Scientist: A lone tryptophan sits in the binding site of our target, single-strand DNA-binding protein (RPA1).

The target is: MTTIDEAKNMRSGINVEGTVERKSEVRNVNTKAGSTVDVADAMLVDNGMEIKITLWAEDANNIQNGDKIKIENGYTNEFKGEVQLGKGKFGKLEKI

The starting antibody Fv is: VH: EVQLVQSGAEVKKPGESLKISCKGSGYTFANHDIGWVRQMPGKGLEWMGMIQLIVLNTYYSEKFKVQVTISADKSISTAYLQWSSLKASDTAMYYCARERLRKNVGRDYWGQGTLVTVSS VL: DIVMTQTPLSLSVTPGQPASISCRSSQSIDDYDGGHPLHWYLQKPGQSPQLLIYEEENRASGVPDRFSGSGSGTDFTLKISRVEAEDVGVYYCMQEYGTHYTFGQGTKVEIK

A model of the two together, with the target as the first chain:
């Protein structure tokens, strides 16, 4: 299990836990492939550390503020200078 | 100036063990992943695997995962690739490469290569 | 592991003419988060590989604007608008999605 601050310096294979806070409203957006998908932003918080997360598709609707979640094999991107965590195609997100 | 310096060329016989090294300098070694790439004579590049130095996790291509071991010693900023029993088919050039960090977009770093020759 | 297939495997180009190299993945390497972990490398004769294009379309430092990348999903393209003598070498696409990366077979570019 990786700390949130360690995860900020990793690109892939990230295993992290935390509590979801400050979840945005769910938005429906266009994908590059021409379809649509639901998305929401939130913070994943643990031990005074935090990282922005992006919740896609069913996760955008199912995960709520206060949920404790585990991400396995997660992936990070950088957007507008900010590191963001997501589970990615090969990752897993579950409530714990 | 970021540098990856690999150990020198090796001439070995089948069945022998070997450990080659890749030493990083000019950056915080433990903050970056190190990958290993094989290039057989006259052939293309093959990704072998990597080590994530922050957590010391290793990942291997399916082709290589039982054939080699990837490791590191953070105290001397060095990653390793090793074989317990070399085969003639292991004759190749081996590169280490620092996996790109987002803050270093637009540049990557490769070692100079280590030529390994395995023959009777 | 995701298989990357390049076409053509070799290319002979008159100086000043365009070149195009295709790379196809065995499964989509796009994700919703906008990441495009498809990169292009050039290995010049006798040298280590060097990054040319990262994340599908971004030129690495010092790479001339005659090089461009495009694509999505499973289909990606590297274009050289005008090939110069210094562009000879082997071009590789590489996917870095997840924790298991793969190179394409390489495309050898020569000047005729």
């Amino acid at each position: 299990m990786t700390t949130i601050d360690e995860a900020k310096n990793m690109r892939s294979g990230i295993n992290v836990e935390g509590t979801v806070e400050r979840k945005s409203e769910v938005r429906n957006v266009n994908t590059k492939a021409g379809s649509t998908v639901d998305v929401a932003d939130a913070m994943l918080v643990d031990n005074g550390m935090e990282i922005k997360i992006t919740l896609w598709a069913e996760d955008a609707n199912n995960i709520q503020n206060g949920d404790k979640i585990k991400i396995e094999n997660g992936y990070t991107n950088e957007f507008k200078g900010e590191v963001q965590l997501g589970k990615g195609k090969f990752g897993k997100l579950e409530k714990i | 100036e970021v540098q990856l310096v690999q150990s020198g060329a090796e001439v070995k016989k089948p069945g022998e063990s070997l450990k080659i090294s890749c030493k990083g300098s000019g950056y915080t070694f433990a903050n970056h992943d190190i990958g290993w790439v094989r290039q057989m004579p006259g052939k293309g590049l093959e990704w072998m695997g990597m080590i994530q130095l922050i957590v010391l996790n290793t990942y291997y291509s399916e082709k290589f995962k039982v054939q080699v071991t990837i490791s590191a010693d953070k105290s001397i900023s060095t990653a390793y690739l090793q074989w317990s029993s070399l085969k003639a088919s292991d004759t190749a050039m081996y590169y280490c490469a620092r996996e790109r960090l987002r803050k270093n977009v637009g540049r990557d770093y490769w070692g100079q290569g280590t030529l390994v020759t395995v023959s009777s | 592991d995701i298989v990357m297939t390049q076409t053509p495997l070799s290319l002979s180009v008159t100086p000043g003419q365009p070149a195009s190299i295709s790379c196809r993945s065995s499964q989509s390497i796009d994700d919703y988060d906008g990441g495009h972990p498809l990169h292009w490398y050039l290995q010049k004769p006798g040298q280590s590989p060097q990054l040319l294009i990262y994340e599908e379309e971004n030129r690495a430092s010092g790479v001339p604007d005659r090089f461009s990348g495009s694509g999505s999903g499973t289909d990606f393209t590297l274009k050289i608008s005008r090939v110069e003598a210094e562009d000879v070498g082997v071009y590789y696409c590489m996917q870095e999605y997840g924790t298991h990366y793969t190179f394409g077979q390489g495309t050898k570019v020569e000047i005729k």

Colleague: All structures and binding effects here are computed, not measured, and may be mistaken. Antibody residues are marked heavy or light and numbered sequentially along each chain; unmarked residues are the target's.

Scientist: The first mutant combines heavy R100→L, near R11, with light D31→P, E96→S and Y97→L. Light D31 touches G88 and K89, light E96 salt-bridges R11, and light Y97 meets K89 and F90. Does binding rise?

Colleague: No, predicted binding stays flat, so the start remains the running best. The salt bridge and hydrogen bonds to K89's backbone go, perhaps offset by less repulsion from R11.

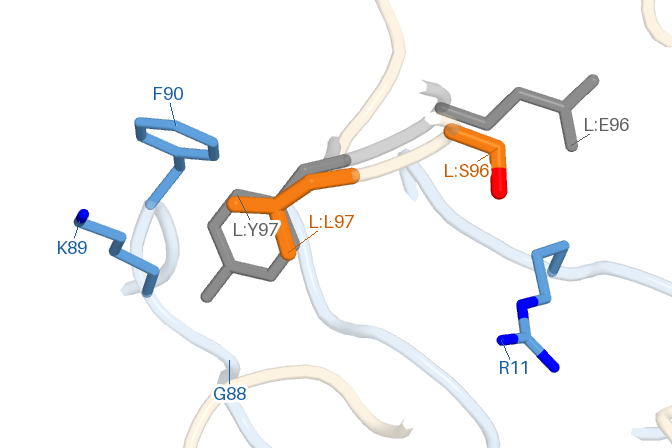
Light Y97→L and E96→S near R11, K89 and F90, with old side chains gray, new ones orange and target residues blue. Here and below, any dashes link polar atoms that lie close in one sampled model; the text counts only contacts that most of the models share.

Scientist: Light H36 rests against K32. Would light H36→N be a better or worse mutant to order?

Colleague: Neither; it's predicted to bind about the same. Asparagine only grazes K32, suggesting that contact matters little.

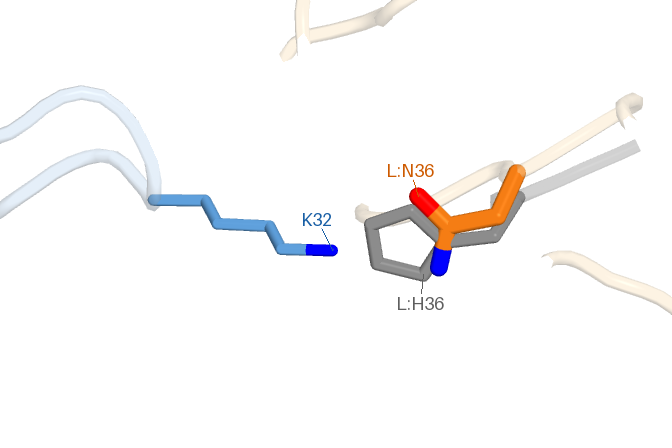
Light H36→N beside K32.

Scientist: Light P37 brushes Y75. Can light P37→A out-bind the running best?

Colleague: Yes, in the prediction, and it carries forward. Alanine makes no lasting contact, but light D31 and D33 reach Y75, and light H36 trades K32 for N77. Removing the rigid proline probably lets CDR-L1 resettle.

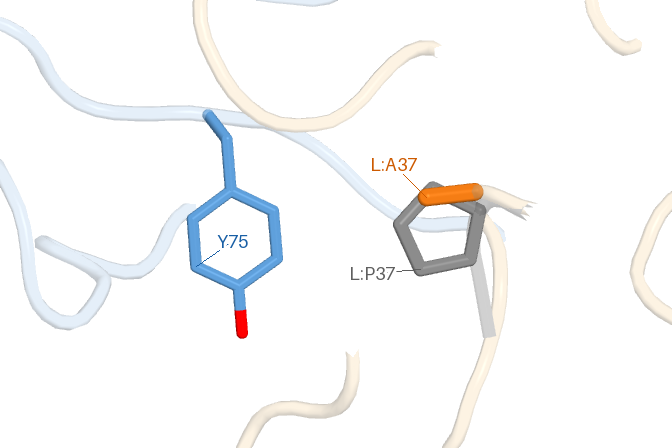
Light P37→A beside Y75.

Scientist: Light D31 now touches Y75, light G34 has no stable partner, and light Y97 lies against K89 and F90. Is binding lower or higher after light D31→P, G34→Q and Y97→A?

Colleague: Higher, as modelled, so all three stay. Proline meets K89, glutamine lies against W56, and alanine skims Y75, K89 and F90. Covering the tryptophan's broad ring may help, though the replacements arrive together.

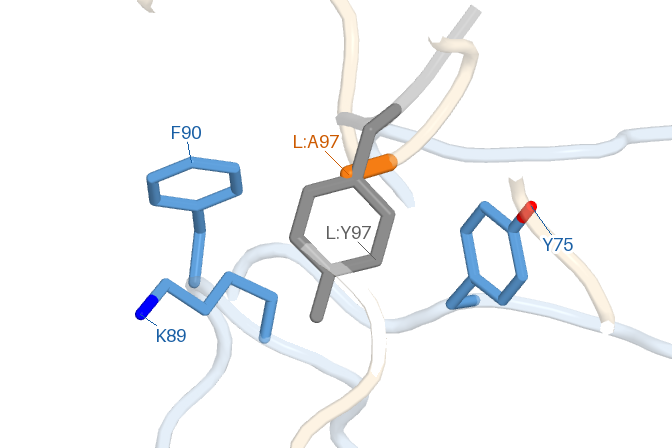
Light Y97→A near Y75, K89 and F90.

Scientist: Take that skimming alanine alone. Does binding rise with the reversal, light A97→Y?

Colleague: No, it's predicted to fall. Tyrosine presses against all three residues and hydrogen-bonds to K89's backbone, but light E96 loses R11 and Y75, and light P31 loses K89. The ring seems to cost its neighbors more than it adds.

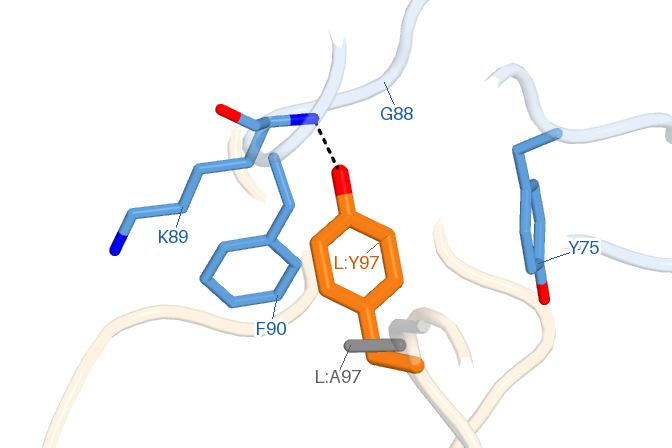
Light A97→Y near Y75, K89 and F90.

Scientist: Light I29 grazes K89, light E96 holds R11 and Y75, and light G98's backbone bonds to S12. Would a mutant with light I29→Y, E96→Q and G98→N bind better or worse?

Colleague: Worse; computed binding drops and the pose shifts. Tyrosine and asparagine reach F90, and asparagine bonds to the G13 and N73 backbones. Neutral glutamine loses the R11 salt bridge, which may outweigh those gains.

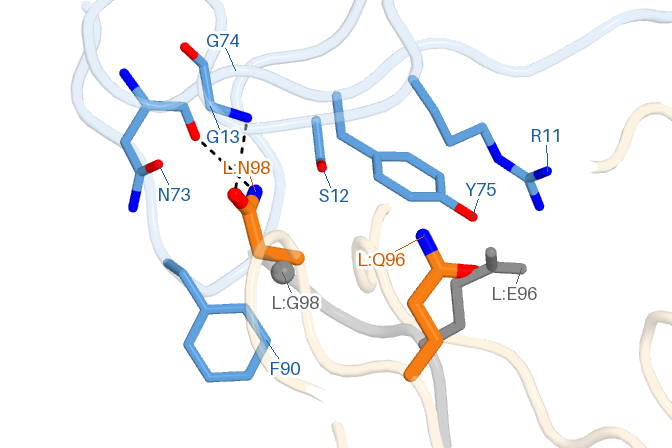
Light G98→N and E96→Q near R11, S12, N73 and Y75.

Scientist: Heavy Q52 bonds to S12's backbone, while light I29 and A97 brush K89. Can heavy Q52→Y with light I29→W and A97→V beat the running best?

Colleague: No, it's predicted to fall far short. Tyrosine engages M10, R11 and S12, tryptophan meets K89 and valine meets F90. But the antibody shifts, possibly from added bulk, and light H36 loses its backbone bond to R11.

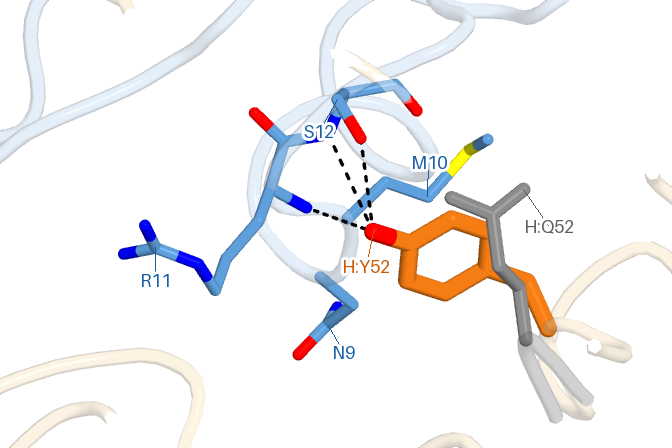
Heavy Q52→Y near M10, R11 and S12.

Scientist: Next come heavy V55→F and R100→H with light Q27→E and T99→Q. The old residues touch M10, R11 faintly, K89 and F90 faintly, and S12, respectively. Is binding lower or higher?

Colleague: Lower, by prediction. Phenylalanine spreads over T2, E6 and M10, glutamate pairs with K89, and glutamine bonds to N73. Light I2 loses F90 and heavy I54 loses N9, but the contacts don't clearly explain the drop.

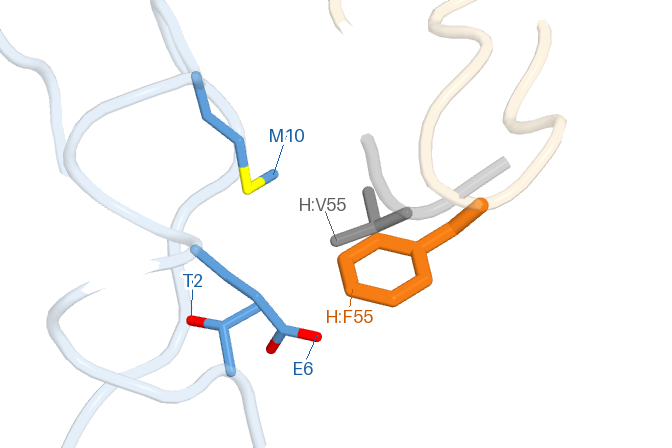
Heavy V55→F near T2, E6 and M10.

Scientist: Heavy N31 grazes N9, and light I29 grazes K89. Light H36 contacts R11, Y75 and N77, and light E96 holds R11 and Y75. Does binding rise after heavy N31→R with light I29→L, H36→N and E96→D?

Colleague: Yes, predicted binding rises, making this the running best. Arginine hydrogen-bonds to N9, leucine still grazes K89, and asparagine retains R11 and N77. The shorter aspartate keeps the salt bridge and adds a hydrogen bond to Y75. Better polar fit is plausible, but no single replacement can take credit.

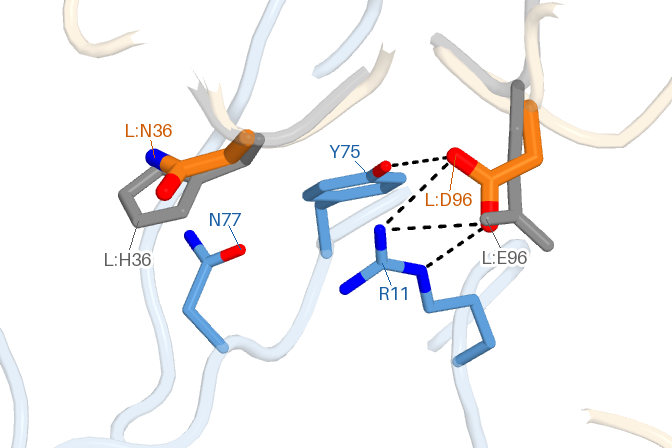
Light H36→N and E96→D near R11, Y75 and N77.

Scientist: Heavy V55 covers E6 and M10, heavy Y59 brushes G13, light Q34 covers W56, and light A97 skims Y75, K89 and F90. Should I order heavy V55→R and Y59→S with light Q34→L and A97→Q?

Colleague: Expected binding is far worse, and the pose changes. Arginine pairs with E6, serine loses contact, glutamine reaches N73 and F90, and leucine moves to Y75 and N77. Giving up packing against W56 and M10 may contribute.

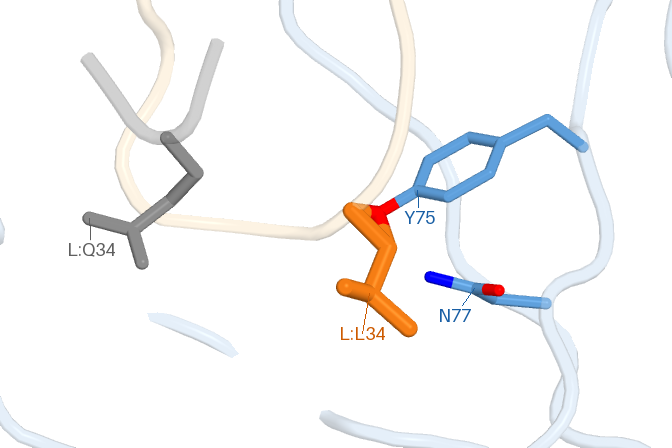
Light Q34→L near Y75 and N77, with the old binder laid onto the new pose.

Scientist: Light N36 holds R11 and N77, light A97 skims the F90 patch, and light Y101 brushes R11. Can light N36→E, A97→Y and Y101→G out-bind the running best?

Colleague: No, the modelled mutant falls far short. Glutamate only grazes K32 and glycine makes no stable contact, although tyrosine covers Y75 and G88 through F90. Losing contact with R11 may compound the cost tyrosine shows alone.

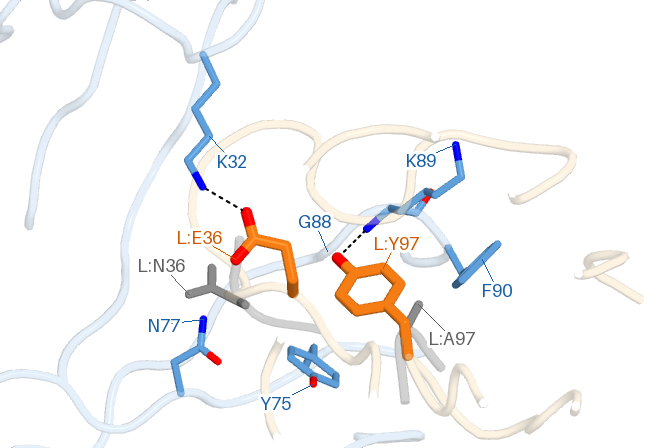
Light A97→Y and N36→E near K32, Y75, N77 and F90.

Scientist: Heavy R102 bonds to K8's backbone and lies against E78 and V83. Is binding lower or higher after heavy R102→D?

Colleague: Neither; it's predicted to be essentially unchanged, so arginine stays. Aspartate loses those contacts, and heavy K103 loses its backbone bond to E78. This edge apparently contributes little overall.

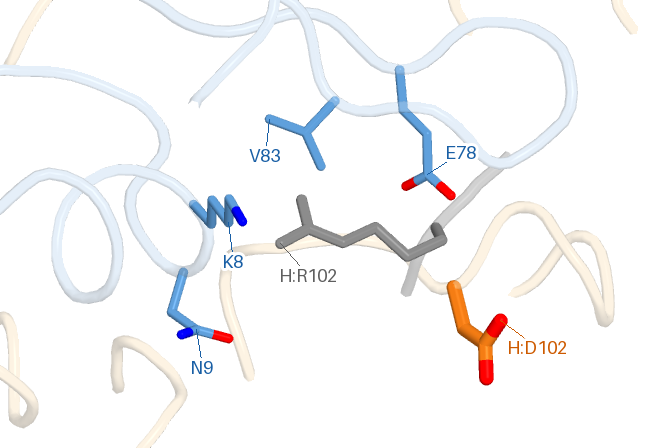
Heavy R102→D near K8, E78 and V83.

Scientist: Heavy N104 has no regular target partner. Does binding rise after heavy N104→S?

Colleague: No, computed binding stays flat, and serine isn't kept. It brushes E78, while light E55 gains a salt bridge to R11 without evident benefit.

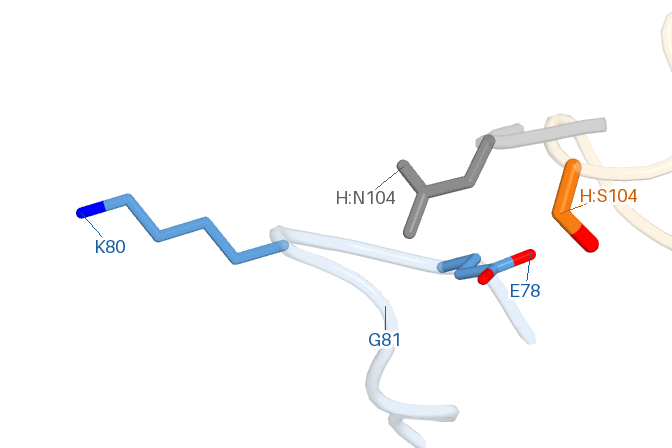
Heavy N104→S near E78, K80 and G81.

Scientist: Heavy R31 bonds to N9 and heavy K103 to E78; light E57 grazes K32 and light Y101 grazes R11. Is heavy R31→G and K103→V with light E57→Y and Y101→N a better or worse order?

Colleague: Worse; predicted binding drops. The new tyrosine hydrogen-bonds to K32, but the other replacements loosen their contacts with N9, E78 and R11, which together may cost more.

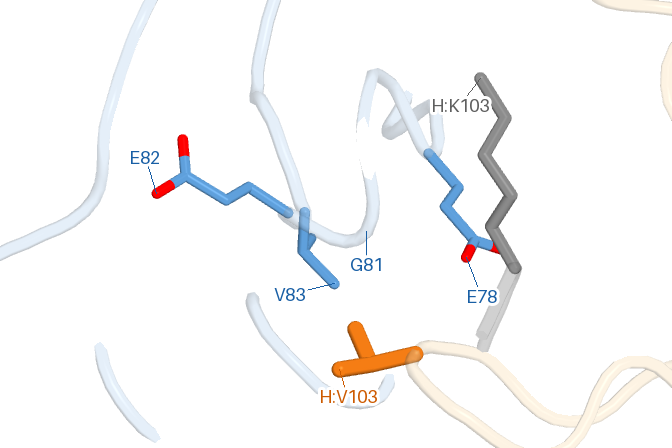
Heavy K103→V near E78 and G81, with the old binder laid onto the new pose.

Scientist: Light L29 and A97 brush K89, and light E56 salt-bridges K32. Can light L29→E, E56→Q and A97→F beat the running best?

Colleague: No, predicted binding is far weaker. Glutamate merely grazes K89, glutamine releases K32, and phenylalanine presses on K89 and F90 in a shifted pose. A lost charge pair plus extra bulk could explain it.

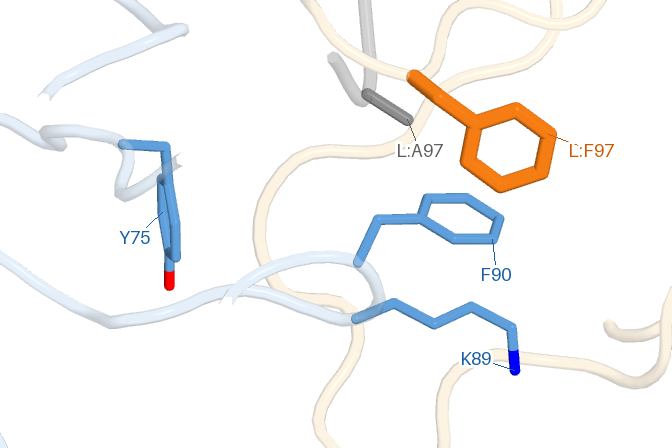
Light A97→F near Y75, K89 and F90.

Scientist: Heavy R31 holds N9, heavy R102 contacts K8, E78 and V83, light D33 contacts K32 and A33, and light H100 has no stable partner. Is binding lower or higher after heavy R31→N and R102→Y with light D33→G and H100→I?

Colleague: Lower, as computed. Tyrosine rests on K8 and V83, while the others make faint contact at most. Lost hydrogen bonds to N9 and A33's backbone are likelier causes than losing heavy R102, which seems dispensable alone.

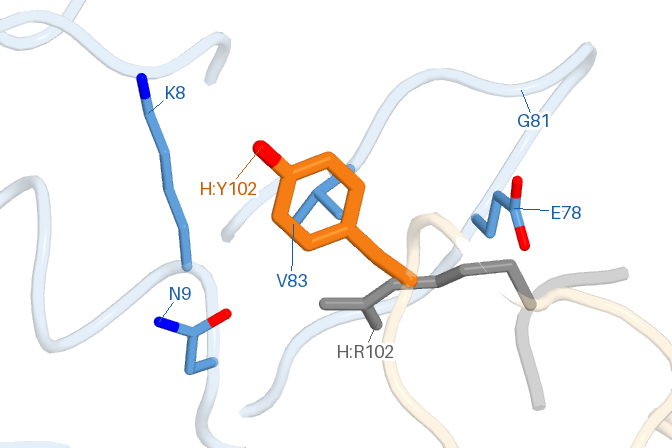
Heavy R102→Y near K8, E78 and V83.

Scientist: Heavy I54 sits against E6 and M10. Does binding rise after heavy I54→Y?

Colleague: No, it's expected to fall. Tyrosine keeps E6 but trades M10 for N9, suggesting that compact hydrophobic contact with methionine suits this spot better.

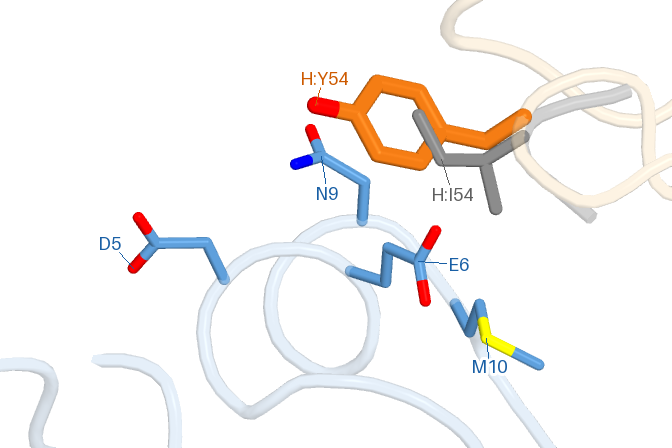
Heavy I54→Y near E6, N9 and M10.

Scientist: Light L29 grazes K89, light N36 holds R11 and N77, and light E56 pairs with K32. Would light L29→G, N36→S and E56→N bind better or worse?

Colleague: Far worse, in the prediction. Glycine still grazes K89, but the pose moves, serine lands on K89 and F90, and asparagine releases K32. The lost R11 and K32 contacts probably help position the light chain.

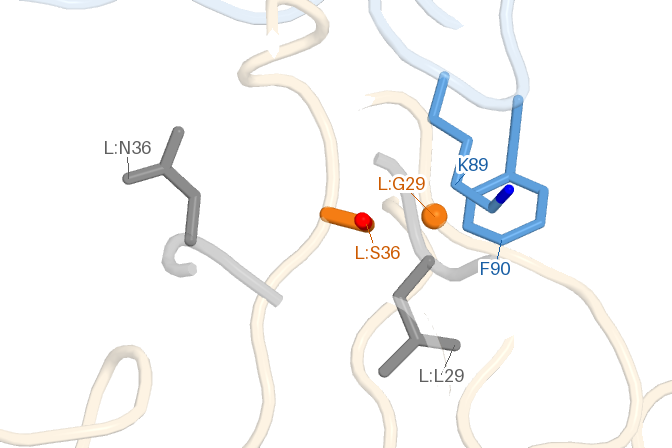
Light N36→S and L29→G near K89 and F90, with the old binder laid onto the new pose.

Scientist: Which design is best overall?

Colleague: The one carrying heavy N31→R and light I29→L, D31→P, G34→Q, H36→N, P37→A, E96→D and Y97→A. It's predicted to bind far better than the start, with a confidently modelled interface.

Its sequence is: VH: EVQLVQSGAEVKKPGESLKISCKGSGYTFARHDIGWVRQMPGKGLEWMGMIQLIVLNTYYSEKFKVQVTISADKSISTAYLQWSSLKASDTAMYYCARERLRKNVGRDYWGQGTLVTVSS VL: DIVMTQTPLSLSVTPGQPASISCRSSQSLDPYDQGNALHWYLQKPGQSPQLLIYEEENRASGVPDRFSGSGSGTDFTLKISRVEAEDVGVYYCMQDAGTHYTFGQGTKVEIK

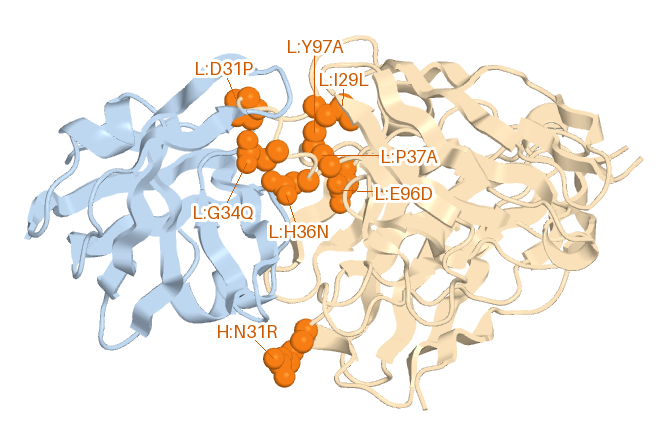
The final complex, with the target pale blue, the binder pale orange and side chains that differ from the start as orange spheres.

Scientist: So what does this target want?

Colleague: The predictions favor acids at light 96 and 56, facing R11 and K32, with light N36 against R11 and N77, and light Y32 and Q34 covering W56. They also favor hydrogen-bond donors at heavy 31 and 52, for N9 and S12. These preferences are inferred from contacts and combined replacements.

Single replacements give firmer support for alanine over proline at light 37, alanine over tyrosine at light 97, and isoleucine over tyrosine at heavy 54, beside M10. Heavy 102 and 104 look tolerant. The predictions argue against neutralizing the two acids or adding bulk that gains contacts by displacing its neighbors'.